Editing a nanobody against a Sphingobium sigma-70 region 4 protein

The target is an RNA polymerase sigma-70 region 4 domain-containing protein from Sphingobium.

Target sequence: MTDRPRMDPWRQLAARFRHGDITPIELRRVARAVDALPDDLHHIFCQCRFEGLSFAEIGEGLDISAEEARRKVAGIIALISHDTERQARAEARWRRLLSFWRWP

Starting nanobody sequence: QVQLQESGGGLVQAGGSLRLSCAASGIISGKHHWAWYRQTPGKQRERIAIILNDGTTNYVDSVKGRFTISRDDAKNTMYLQMNSLIPEDTAVYYCNLFIARGLEGVTFWGRGTQVTVSS

The structures and binding effects described here may be plausible, but all are computed rather than measured.

Round 1 tries K31R in the nanobody's CDR1 (numbering is sequential along each chain), and predicted affinity is about the same. Binder Lys31 forms a salt bridge with target Asp39 and hydrogen bonds to the backbone of target Asp35 and Leu37. Arginine, also long and positive, keeps these interactions, although binder His33 and Ile50 lose contacts with target His42 and His43, respectively. The starting sequence remains the working design.

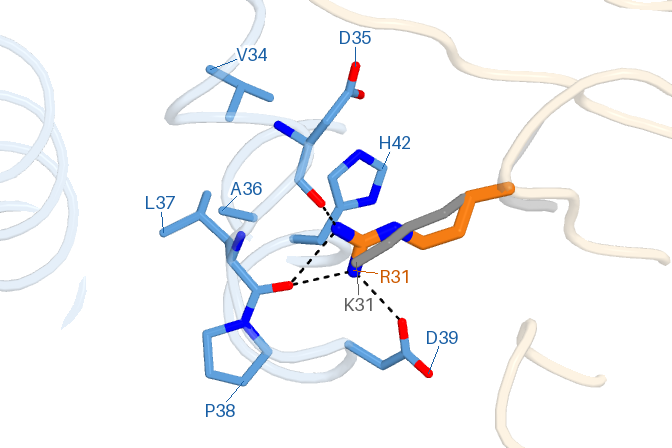
K31R beside target Asp35, Leu37, Asp39 and His42, with the old side chain in gray, the new one in orange and target residues in blue. Here and below, any dashes link polar atoms that lie close in one sampled model; a bond that most other predictions lack is treated as absent in the text.

Round 2 pairs R101G with G102S in CDR3, for a large predicted loss. Binder Arg101 only grazes target Asp35, while the backbone of binder Gly102 hydrogen bonds to it. The edited nanobody cannot be placed reliably on the target, so there are no new contacts to inspect, and neither edit can be blamed alone.

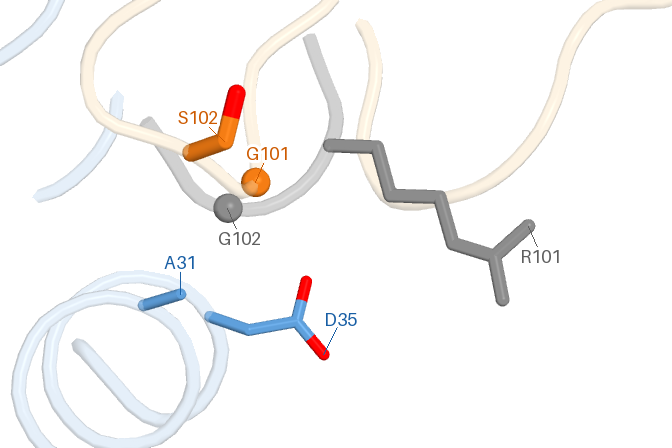
R101G and G102S near target Ala31 and Asp35.

Round 3 makes G102Q by itself, and the nanobody is predicted to bind far more weakly. No dependable binding geometry emerges. Glutamine has the backbone groups needed to bond with target Asp35, so the difficulty may be that the loop needs glycine's small size or its freedom to bend.

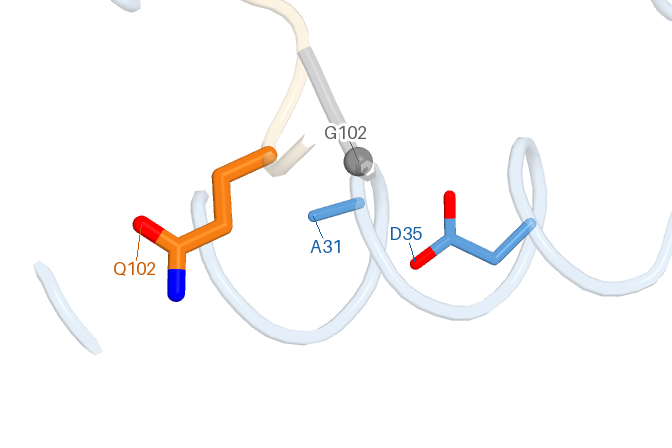
G102Q near target Ala31 and Asp35.

In round 4, the CDR3 edits F98G and L103H give much lower predicted affinity. In the working design, binder Phe98 rests against target Phe50. Binder Leu103 sits among target Trp10, Leu27, Val30 and Phe45, with its backbone bonded to target Arg49. The variant has no trustworthy placement. Removing an aromatic ring and putting a polar side chain into a hydrophobic patch could each contribute.

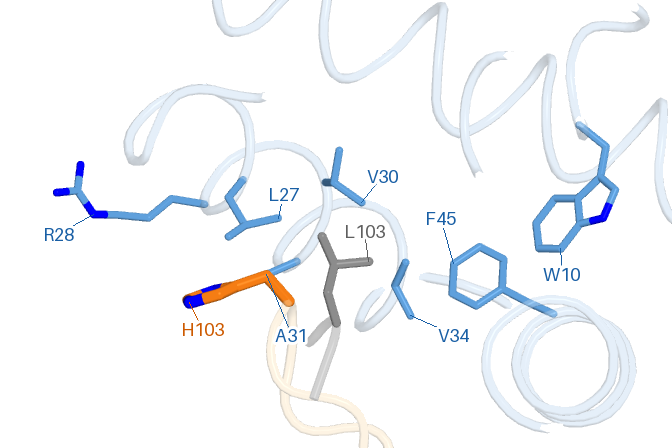
L103H among target Trp10, Leu27, Val30 and Phe45.

Round 5 combines H33D in CDR1 with G102Y, and the predicted loss is large. Binder His33 ordinarily hydrogen bonds to target His42 and lies against target His43, but the variant's contacts are too uncertain to read. Aspartate brings negative charge toward an already acidic region, and tyrosine replaces the glycine that bonds to target Asp35. Either might be responsible.

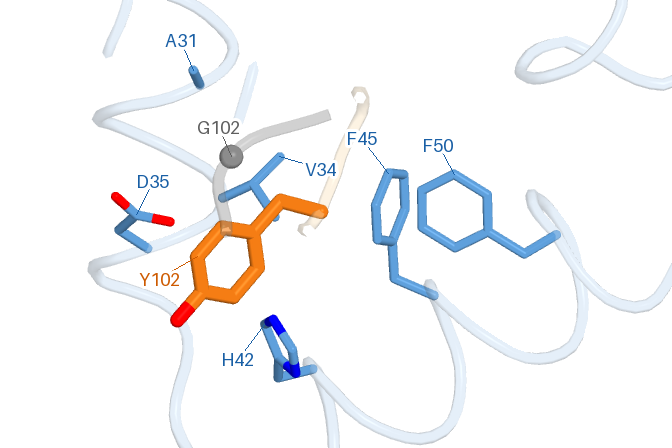
G102Y with target Ala31, Val34, Asp35, His42, Phe45 and Phe50.

Round 6 tests D54E in CDR2, leaving predicted affinity essentially unchanged. Binder Asp54 makes a backbone hydrogen bond to target Asp39, which puts like charges close together. Glutamate keeps that bond and seems to hold its charge farther away, though it is still negative. Elsewhere, binder Leu103 loses touch with target Trp10. The working design is still the starting sequence.

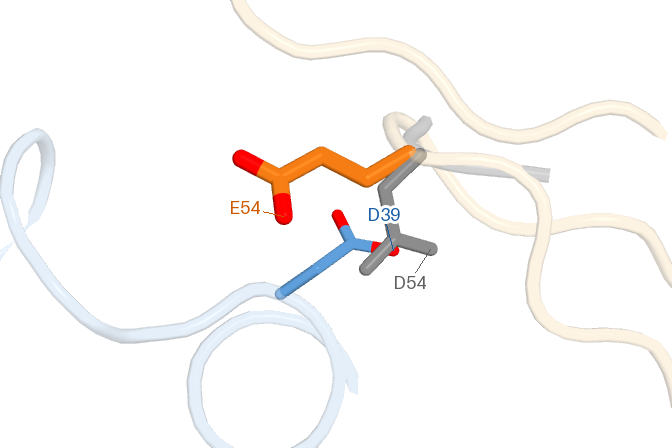
D54E beside target Asp39.

Round 7 introduces I50L and D54N, both in CDR2, and this design is predicted to bind more tightly. Binder Leu50 leans on target His43 just as isoleucine does. Binder Asn54 preserves the backbone bond to target Asp39 without carrying a charge, while binder Leu103 loses its bond to target Arg49. Removing the negative charge may help where merely moving it with glutamate does not, but the two edits are not tested apart. Both enter the working design.

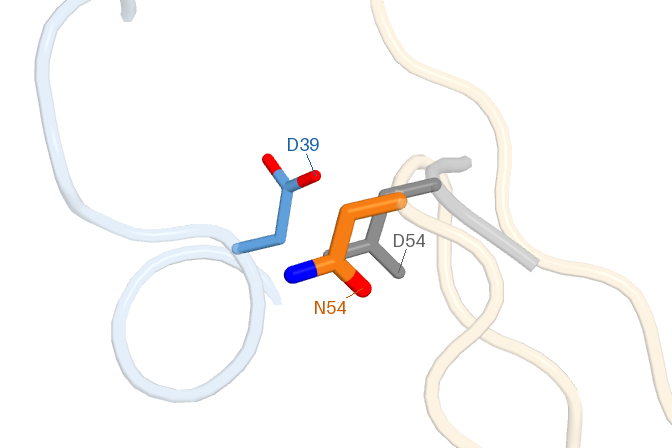
D54N beside target Asp39.

Round 8 applies K31T and L103I, and predicted affinity falls far below that of the new working design. Binder Thr31 still touches target His42 but lacks lysine's salt bridge and its bonds to the target backbone. Binder Leu103, which now contacts target Leu27, Val30, Ala31 and Phe45, gives way to an isoleucine touching only target Trp10 and Leu27. Lost polar interactions and a differently branched side chain could both matter.

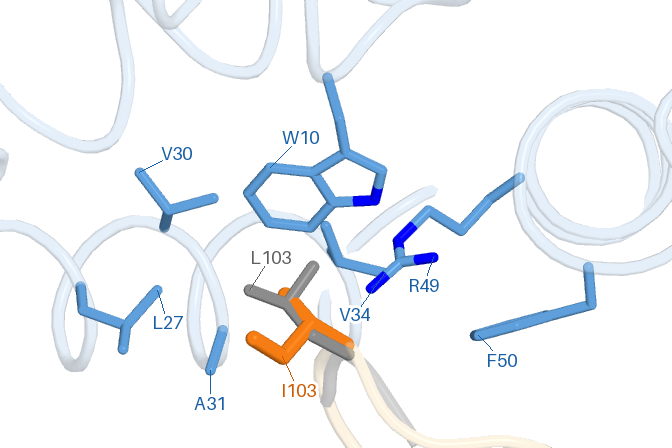
L103I among target Trp10, Leu27, Val30 and Ala31.

Round 9 returns to K31R, and this time the design is predicted to bind more weakly. Arginine keeps the salt bridge to target Asp39 and even adds a bond to the backbone of target Val34. However, binder Asn53 loses its hydrogen bond to target Asp39, and binder Leu103 parts from target Phe45. The larger group may shift the rest of the interface, and an edit that is neutral in one sequence can be costly in another.

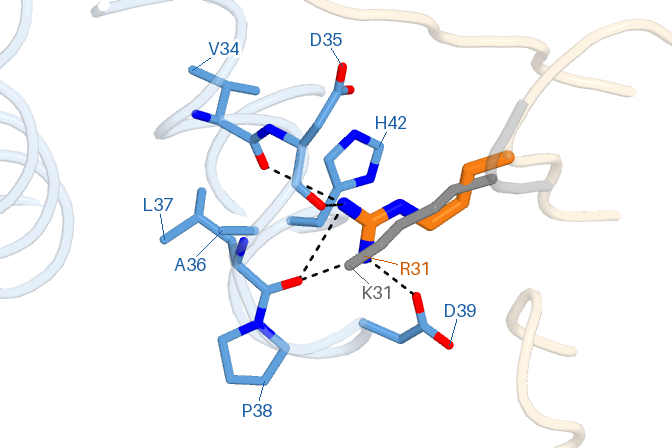
K31R beside target Val34, Asp35, Leu37, Asp39 and His42.

For round 10 the edits are K31A and L50E, with a large predicted loss. The complex cannot be modelled with confidence. Alanine cannot supply lysine's salt bridge or side-chain hydrogen bonds, and glutamate puts a charge where leucine meets target His43. Their separate effects are unknown.

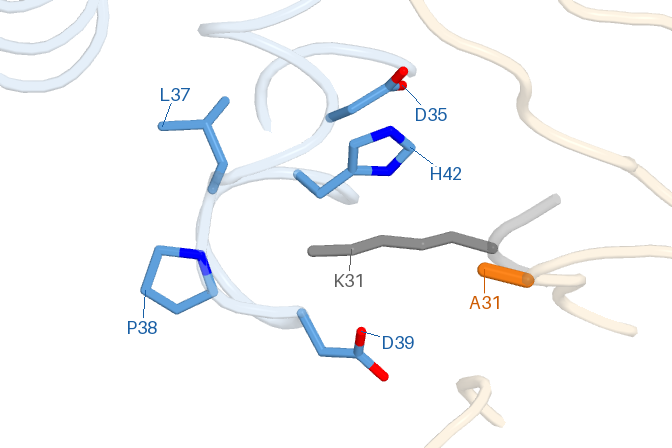
K31A beside target Asp35, Leu37, Asp39 and His42.

Round 11 makes the single edit L103Y, and predicted affinity is much lower. Tyrosine keeps leucine's contacts with target Leu27 and Ala31 but loses those with target Val30 and Phe45. A flat ring tipped with a hydroxyl probably fits this hydrophobic patch less well than leucine's compact fork.

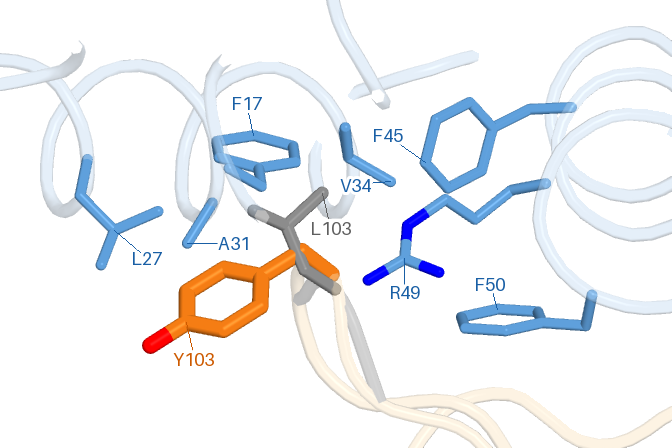
L103Y among target Leu27, Ala31, Val34 and Phe45.

Round 12 joins N53Y in CDR2 with L103M, giving a design predicted to bind far more weakly. No convincing bound arrangement appears. Tyrosine replaces the small amide that bonds to target Asp39, and methionine, though hydrophobic, lacks leucine's branched shape. Either change could disturb the fit.

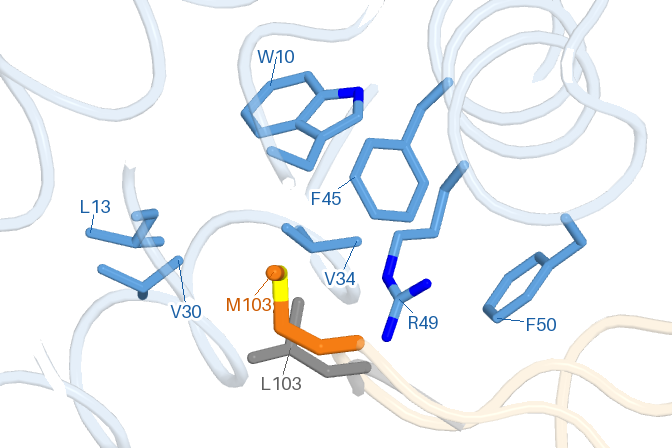
L103M among target Trp10, Leu13, Val30, Val34 and Phe45.

Round 13 makes T107Q in CDR3, for a predicted gain. Binder Thr107 has no lasting contact with the target, and the longer glutamine only brushes target Glu51. Meanwhile, binder Leu103 regains its backbone bond to target Arg49. The faint direct contact explains little, so the benefit may come from how the loop settles. T107Q joins the working design.

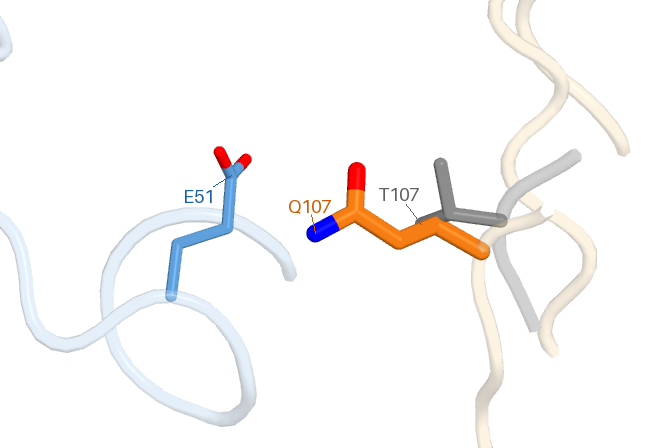
T107Q near target Glu51.

Round 14 tries L50W, and predicted affinity is lower. Tryptophan reaches target Gly61 but gives up leucine's contact with target His43. The binder's framework residue Arg47 loses its hydrogen bond to the backbone of that same glycine, and binder Leu52 comes away from target Asp39. The bulky ring seems to displace useful contacts, and leucine stays.

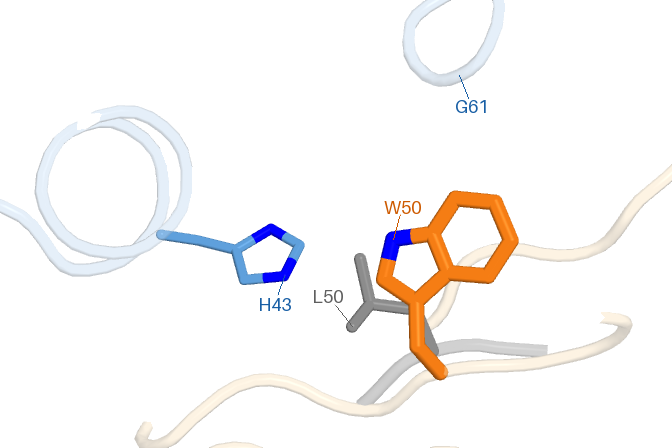
L50W with target His43 and Gly61.

Round 15 combines K31N with G102Y, and a large predicted loss follows. The nanobody's position on the target is unresolved. Asparagine lacks the charge and reach that lysine brings to target Asp39, and tyrosine adds bulk where the loop approaches target Asp35. The result agrees with earlier edits at both positions without separating their effects.

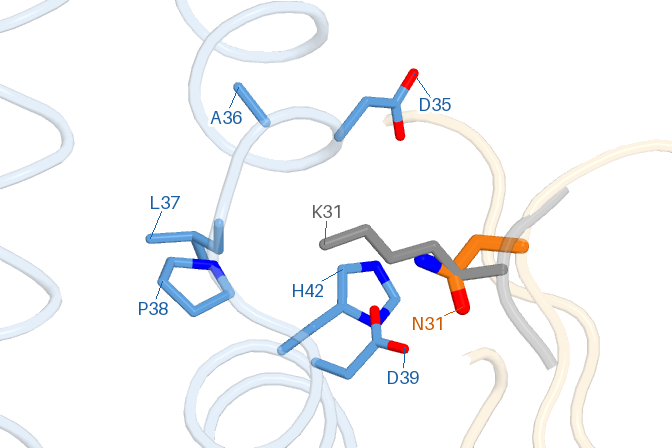
K31N beside target Asp35, Leu37, Asp39 and His42.

Round 16 tests H33Y, and the nanobody is predicted to bind more weakly. Tyrosine keeps a hydrogen bond to target His42 and adds one to the backbone of target His43, while binder Leu103 picks up target Trp10. Yet binder Lys31 and Leu52 no longer fit closely against target Asp39, and binder Asn53 loses its bond to it. The added contacts apparently do not repay that loosening, and the edit is dropped.

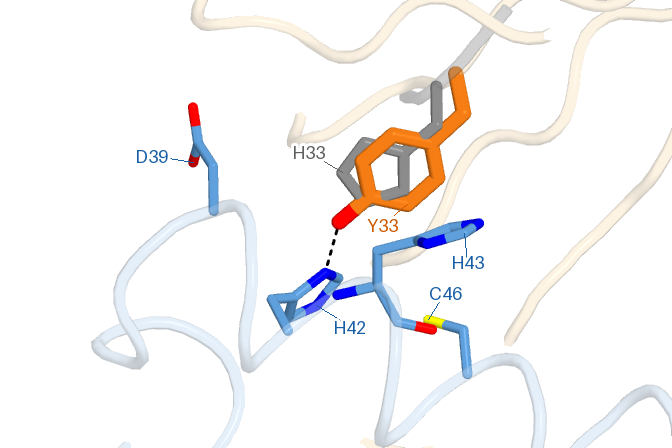
H33Y with target Asp39, His42, His43 and Cys46.

The best design overall carries I50L, D54N and T107Q. It is predicted to bind far more tightly than the starting nanobody, with moderate confidence in the modelled interface.

Final sequence: QVQLQESGGGLVQAGGSLRLSCAASGIISGKHHWAWYRQTPGKQRERIALILNNGTTNYVDSVKGRFTISRDDAKNTMYLQMNSLIPEDTAVYYCNLFIARGLEGVQFWGRGTQVTVSS

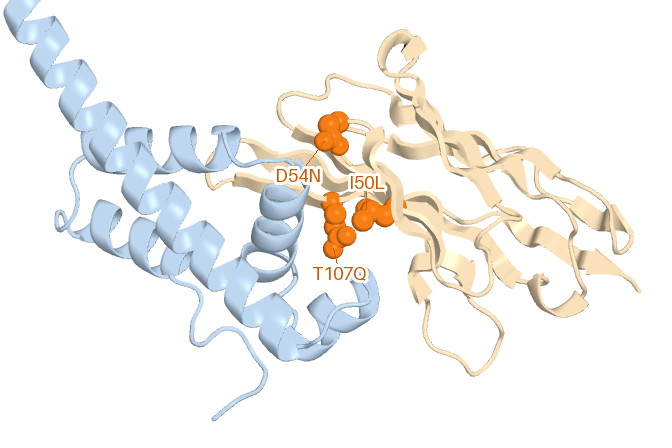
The whole final complex, with the target in pale blue, the binder in pale orange and the side chains changed by I50L, D54N and T107Q as orange spheres.

The predictions favor a binder that surrounds target Asp39 with positive or neutral partners. Lysine suits binder position 31, supplying a salt bridge and bonds to the target backbone, whereas arginine is at best its equal. Binder Leu52, Asn53 and Asn54 complete this cluster, and an uncharged residue at 54 is plausibly helpful. Nearby, binder His33 and Leu50 engage target His42 and His43, and larger aromatic replacements lower predicted affinity despite making new contacts.

In CDR3, the predictions favor glycine at 102, with its backbone bonded to target Asp35, and leucine at 103 against target Val30 and Phe45. They also favor glutamine at 107, at the edge of the interface. Binder Phe98 provides an aromatic contact with target Cys46, Phe50 and Glu51, though its contribution is never isolated. The changes to avoid are a side chain at 102, a different shape at 103 and probably a short, uncharged residue at 31, along with any edit that gains local contacts while loosening the cluster around target Asp39.